Researcher: A tyrosine sits on a strand of this DUF2914 domain-containing protein from Campylobacterales, amid other aromatic rings and charged side chains. How does the nanobody meet it?

Target: MKKILLFMLLLSLSLFAQENKPEVDCLILEDENSIICKYILSRETTDKNITFEWIDPEGNVSRTKDVVVLSNHGSAYDFRYINGRQKGIWTFRVIDNNQIYKTEFEIK

Starting nanobody: QVQLQESGGGLVQPGGSLRLSCAASGFTFSGPGMNWVRQAPEKGLEWVSAIDLEEGELYYKDSVKGRFTVSRDNAKNTLYLQMNSLKPEDAAQYYCAKHIFGDGSPSLYRGQGTQVTVSS

Predicted structure:
Amino acid sequence: MKKILLFMLLLSLSLFAQENKPEVDCLILEDENSIICKYILSRETTDKNITFEWIDPEGNVSRTKDVVVLSNHGSAYDFRYINGRQKGIWTFRVIDNNQIYKTEFEIK
Amino acid sequence: QVQLQESGGGLVQPGGSLRLSCAASGFTFSGPGMNWVRQAPEKGLEWVSAIDLEEGELYYKDSVKGRFTVSRDNAKNTLYLQMNSLKPEDAAQYYCAKHIFGDGSPSLYRGQGTQVTVSS
């Protein structure tokens, strides 16, 4: 009884321990000449400073943007136009305190 | 409340010119900028031009580059598209469009559009 109850409690804690991990994704909308990059993070009770970086296919930082995620907000965005940008594999990188999250997208 | 109203469309002969206007309200006329898009009958939306106020750059679809000029008047909160050397393939309903980003999904705002007709 106690071991079974403790096991069910530990299974419950394990399910709750699967935190929502931050998510980074970029969408290319050719009809709108748009690249929309989204960072999803846990909502916090205070404002949070983060940094977005766009890294071109040669590995150079093409854009850096400092963003304040307001308290109780769970997402932030950055935007660039497709036209005129170097073709190839790009990286969108998020620096959130000591954590780095990134995704790749291709401009064809 | 975001509102966009296009005007300045009309009928023009090939090689002619038109100047489109987009009066904007309900947001700060700043940030990533605004776009011109167009839609011909039974076709999808096609991006045409944009002005990016954060990066200070102008953008054009290749087929209109050198013929179209995008600009703005901050005092009037108005976006312009000067269209020169118009061709039959430029005939479409023209819209100005703005992405607004906040917490949650981004919103795309467009006006009702203005018609450009190019007679052959």

Modeller: That is target Y81, numbering each chain sequentially rather than by an antibody scheme. Binder N35, A50 and Y59 surround it, while CDR3 covers target I36, Y77 and F79. All structures and binding outcomes here are computed, not measured.

Researcher: What happens with E55G, F101T and L108G?

Modeller: In CDR2, E55 forms salt bridges with target R63 and R80. In CDR3, F101 rests against target I36, Y77 and F79, while L108 has no regular partner. The mutant is predicted to impair binding severely and cannot be placed reliably. Lost aromatic packing and charge pairing could both contribute.

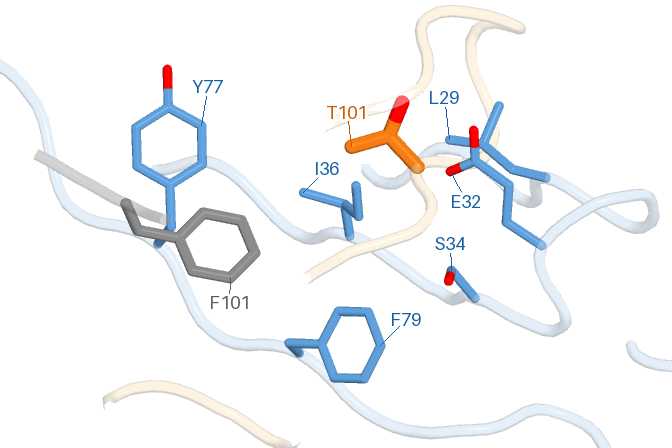
F101T overlaid on the earlier pose, with the old side chain gray, the new one orange and target residues, including I36, Y77 and F79, blue. The close-ups each come from a single predicted structure, whose polar contacts are dashed; a bond that most other predictions lack is treated as absent in the text.

Researcher: And A50S with F101G?

Modeller: A50 in CDR2 touches target Y81, and F101 covers that hydrophobic patch. This pair is predicted to be strongly deleterious, with no dependable binding geometry. Both mutants remove the phenylalanine, suggesting that it matters, though neither isolates it.

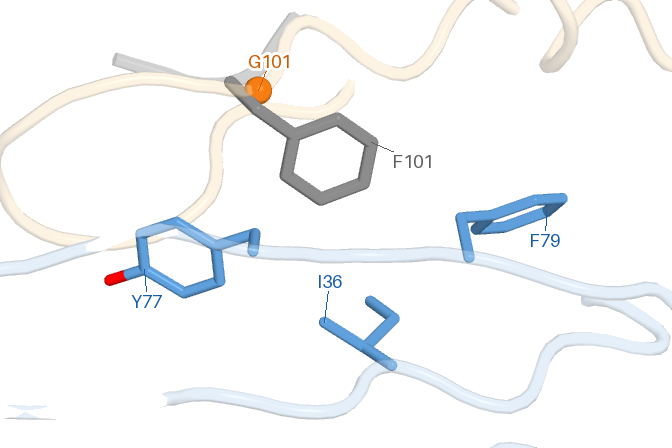
F101G overlaid on the earlier pose, beside target I36, Y77 and F79.

Researcher: What about G33M, G102V and G104T?

Modeller: G33 in CDR1 grazes target Y81. In CDR3, G102 skims target S75 and Y77, and the G104 backbone hydrogen-bonds to them. These substitutions are predicted to impair binding. The pose is uncertain, so crowding or restricted loop bending is only a guess.

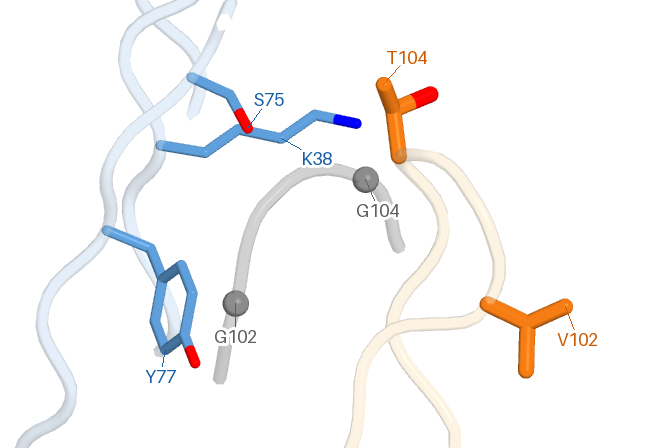
G104T and G102V with target K38, S75 and Y77.

Researcher: How do Y59S and D103R fare?

Modeller: Y59 in CDR2 lies against target Y81 and N83 and hydrogen-bonds to R85. D103 in CDR3 pairs with target R43, touches H73 and hydrogen-bonds to G74 and S75. The mutant is predicted to be highly deleterious, and no clear pose emerges. Arginine may repel target R43, while serine gives up the ring's packing.

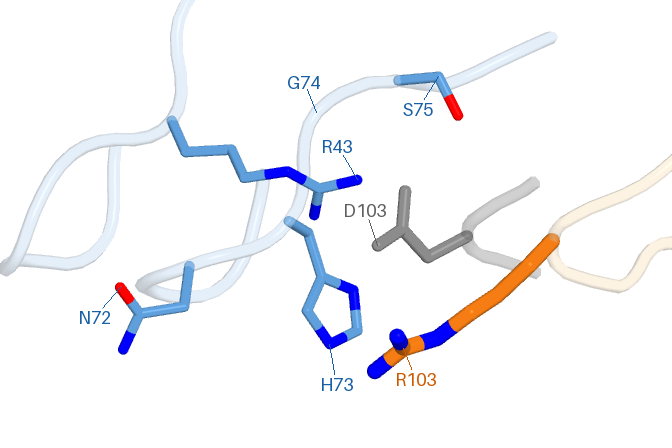
D103R with target R43, H73, G74 and S75.

Researcher: And P32R with E54R?

Modeller: P32 in CDR1 contacts target F79, and E54 in CDR2 forms salt bridges with target R63 and K65. Together they are predicted to impair binding greatly. Placement is unreliable, but a positive charge facing basic residues plausibly contributes.

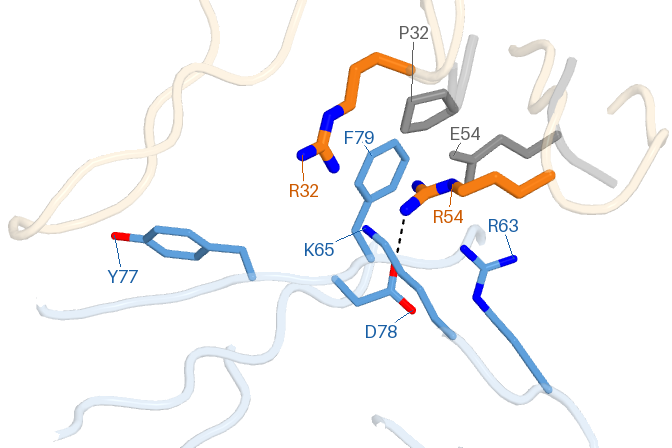
E54R and P32R with target R63, K65 and F79.

Researcher: What do H99R and S105E do?

Modeller: Both lie in CDR3, where H99 leans on target F79 and S105 brushes target Y77. The pair is predicted to be beneficial and is carried forward. R99 forms a salt bridge with target E32 and lies against I36, while E105 remains marginal. Arginine's long stem and charged tip seem suited to this mixed surface, though its effect is not isolated.

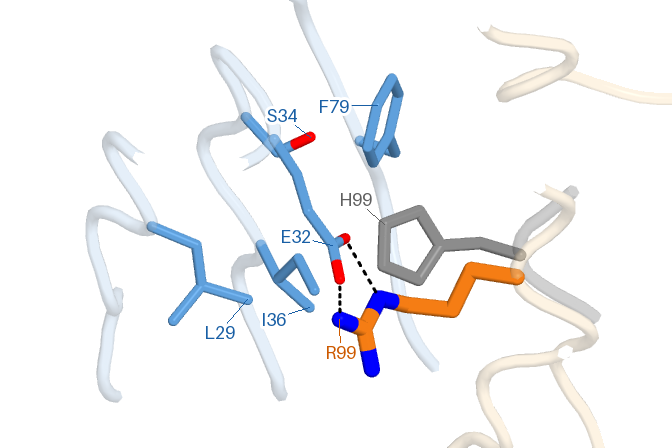
H99R with target E32, I36 and F79.

Researcher: What about G33W alone?

Modeller: G33 has only a glancing contact with target Y81. Against the best design so far, tryptophan is predicted to be strongly deleterious. It reaches target F79 and Y81, but binder D52 loses Y81 and binder E54 loses its salt bridges to R63 and K65. The bulky ring probably displaces CDR2.

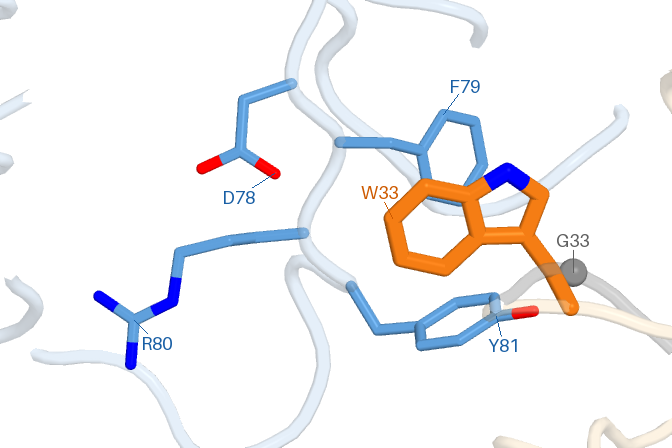
G33W with target D78, F79, R80 and Y81.

Researcher: And N35R, Y59F and D103E?

Modeller: N35 in CDR1 hydrogen-bonds to target Y81, Y59 to target R85, and D103 to target S75 while pairing with R43. The combination is predicted to impair binding. R35 turns to target E32 and S34, F59 loses the R85 bond, and E103 keeps R43, but neither it nor binder G104 bonds to S75. The new contacts apparently fail to repay those lost.

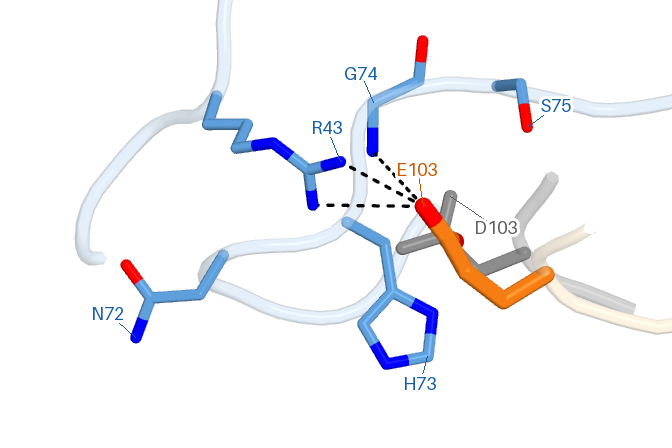
D103E with target R43, H73, G74 and S75.

Researcher: How about N35D with R99Q?

Modeller: N35 engages target Y81, and R99 engages target E32 and I36. This mutant is predicted to be deleterious. D35 preserves the Y81 contacts, whereas Q99 loses the salt bridge and hardly reaches I36, making it the likelier cause.

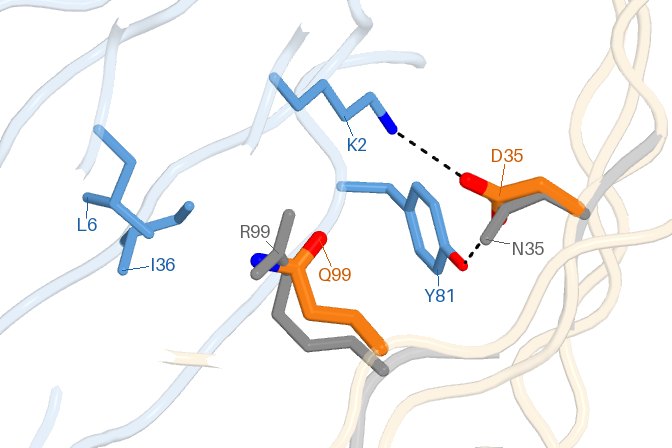
R99Q and N35D, with the old binder overlaid on the new pose, beside target K2, L6, I36 and Y81.

Researcher: What does E55D do?

Modeller: E55 pairs with target R63 and R80. Shortening it is predicted to be neutral, and it is not adopted. D55 has no consistent partner, and binder D52 slips off target Y81. Those salt bridges may add little net benefit, as is common near solvent.

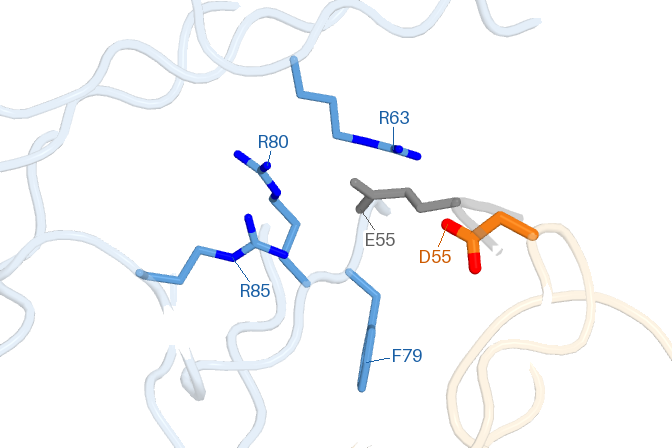
E55D with target R63, F79, R80 and R85.

Researcher: And G104V?

Modeller: The glycine backbone hydrogen-bonds to target S75 and Y77. Valine is predicted to leave binding about unchanged, so glycine stays. V104 keeps the Y77 bond and the binder's D103 backbone picks up S75, perhaps compensating, although binder P32 leaves target F79.

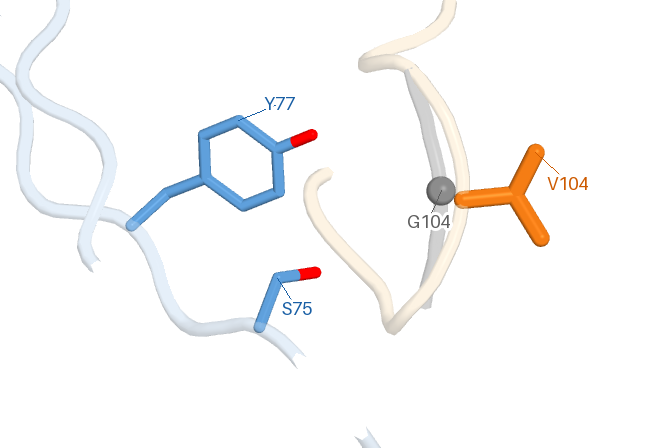
G104V with target S75 and Y77.

Researcher: What about G31S, G33A and S107K?

Modeller: G31 in CDR1 and S107 in CDR3 lack lasting contacts, and G33 just reaches target Y81. The mutant is predicted to improve binding and becomes the best design so far. A33 nestles against target F79 and Y81, while S31 and K107 remain unengaged. A methyl may fill a space too small for tryptophan, though the other substitutions could contribute.

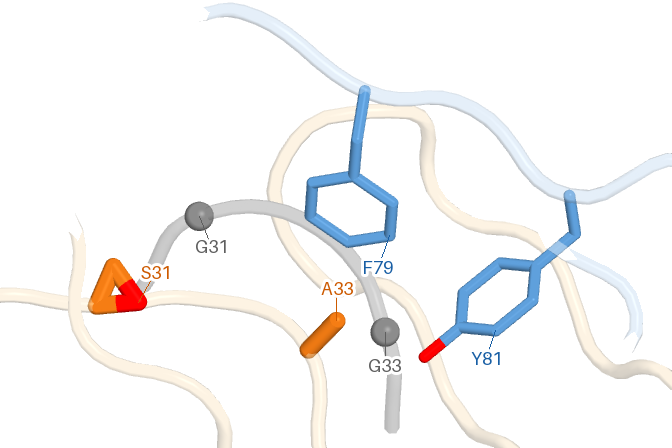
G33A and G31S with target F79 and Y81.

Researcher: How do D52A and R99L fare?

Modeller: D52 in CDR2 now only brushes target Y81, while R99 holds target E32 and I36. The pair is predicted to impair binding sharply, leaving no trustworthy pose. Leucine, like glutamine, cannot form the salt bridge, which may explain part of this.

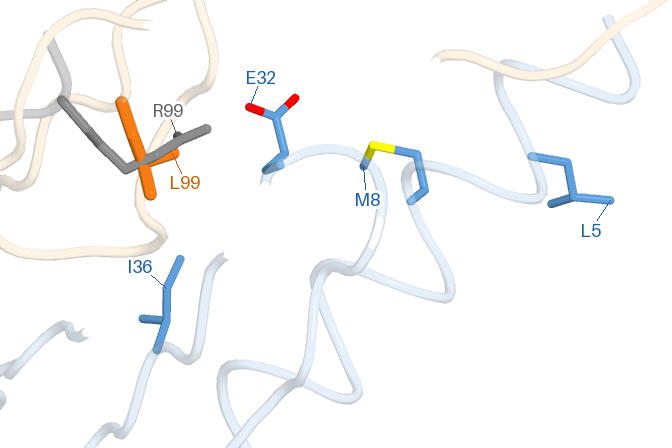
R99L with target L5, M8, E32 and I36.

Researcher: And E55D combined with P106L?

Modeller: E55 now pairs with target R63, R80 and R85, and P106 in CDR3 rests on target Y77. This mutant is predicted to be very deleterious. The pose shifts: D55 disengages, L106 meets target L29 and I36, and binder F101 loses target F79. Since E55D alone is neutral in an earlier design, leucine may be pulling the loop out of position.

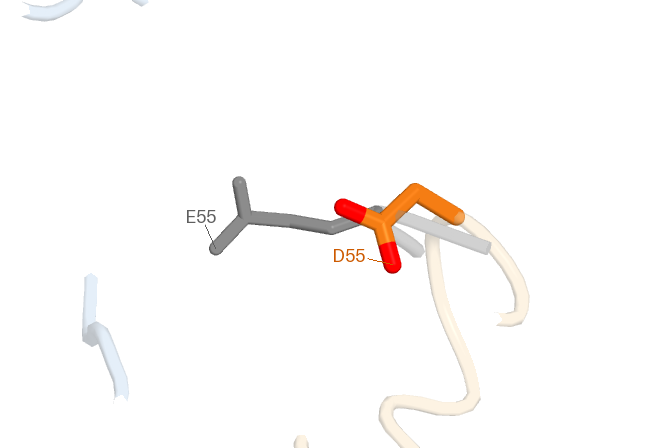
E55D, with the old binder overlaid on the new pose and no target residue near enough to draw.

Researcher: What about P106T?

Modeller: That replaces the same proline against target Y77. Threonine is predicted to improve binding greatly and is kept. It scarcely touches Y77 itself, but the binder's E105 backbone now hydrogen-bonds to that tyrosine, and binder L108 meets target E32. Removing proline's constraint may let the loop settle, provided the replacement does not seek other contacts as leucine does.

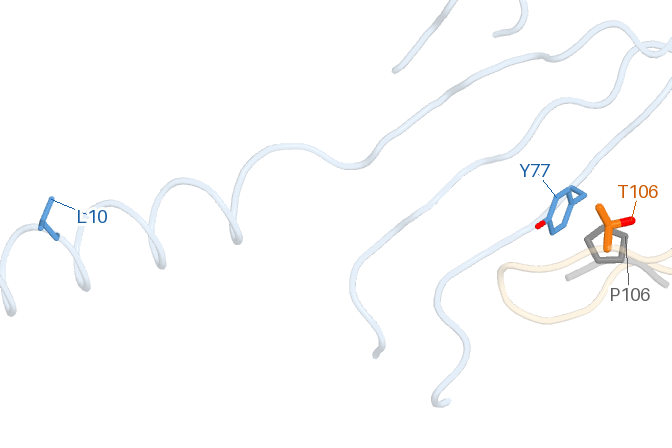
P106T with target L10 and Y77.

Researcher: And S31G, G102T and L108Y?

Modeller: S31 grazes target F79, G102 skims target S75 and Y77, and L108 lies against target E32. The set is predicted to be deleterious. G31 loses its light contact, T102 and Y108 keep the same partners, and binder P32 and T106 even gain packing. The contacts do not explain this outcome.

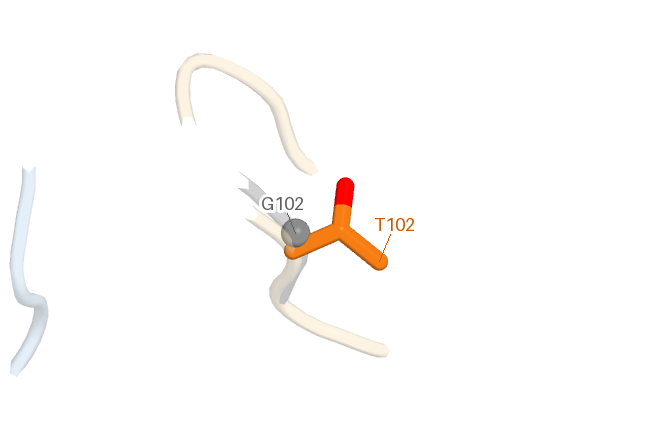
G102T, with no target residue near enough to draw.

Researcher: Which design is best overall?

Modeller: The one carrying G31S, G33A, H99R, S105E, P106T and S107K. It is predicted to bind far better than the start, with a confidently modelled interface.

Its sequence: QVQLQESGGGLVQPGGSLRLSCAASGFTFSSPAMNWVRQAPEKGLEWVSAIDLEEGELYYKDSVKGRFTVSRDNAKNTLYLQMNSLKPEDAAQYYCAKRIFGDGETKLYRGQGTQVTVSS

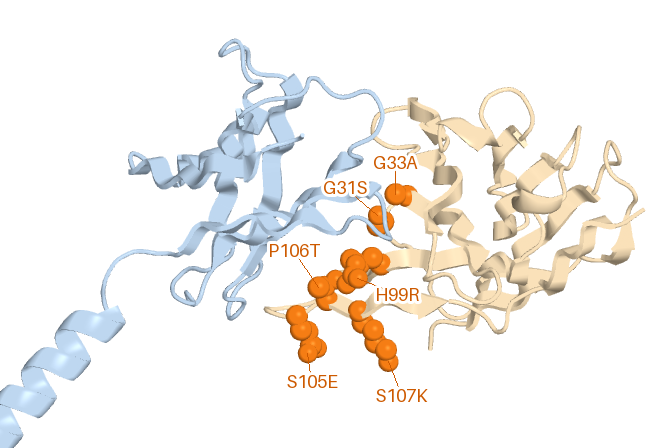
The final complex, with the target pale blue, the binder pale orange and side chains that differ from the start as orange spheres.

Researcher: So what does this target want from a binder?

Modeller: The predictions favor covering its aromatic strand: a ring at binder 101 over target I36, Y77 and F79, and a small alanine at binder 33 beside F79 and Y81. Binder N35, A50 and Y59 also surround that tyrosine, while framework W47 meets target E32, N33 and N83.

Around this core, they favor complementary charges: binder R99 facing target E32, binder E54 facing R63 and K65, and binder D103 facing R43. Binder E55 appears less critical. In CDR3, they favor threonine at 106 and backbone hydrogen bonds to target S75 and Y77.

They disfavor bulk at binder 33, loss of the ring at 101, uncharged residues at 99, arginine at 54 or 103, and leucine at 106. Apart from G33W, those warnings come from combined substitutions, so each remains an inference.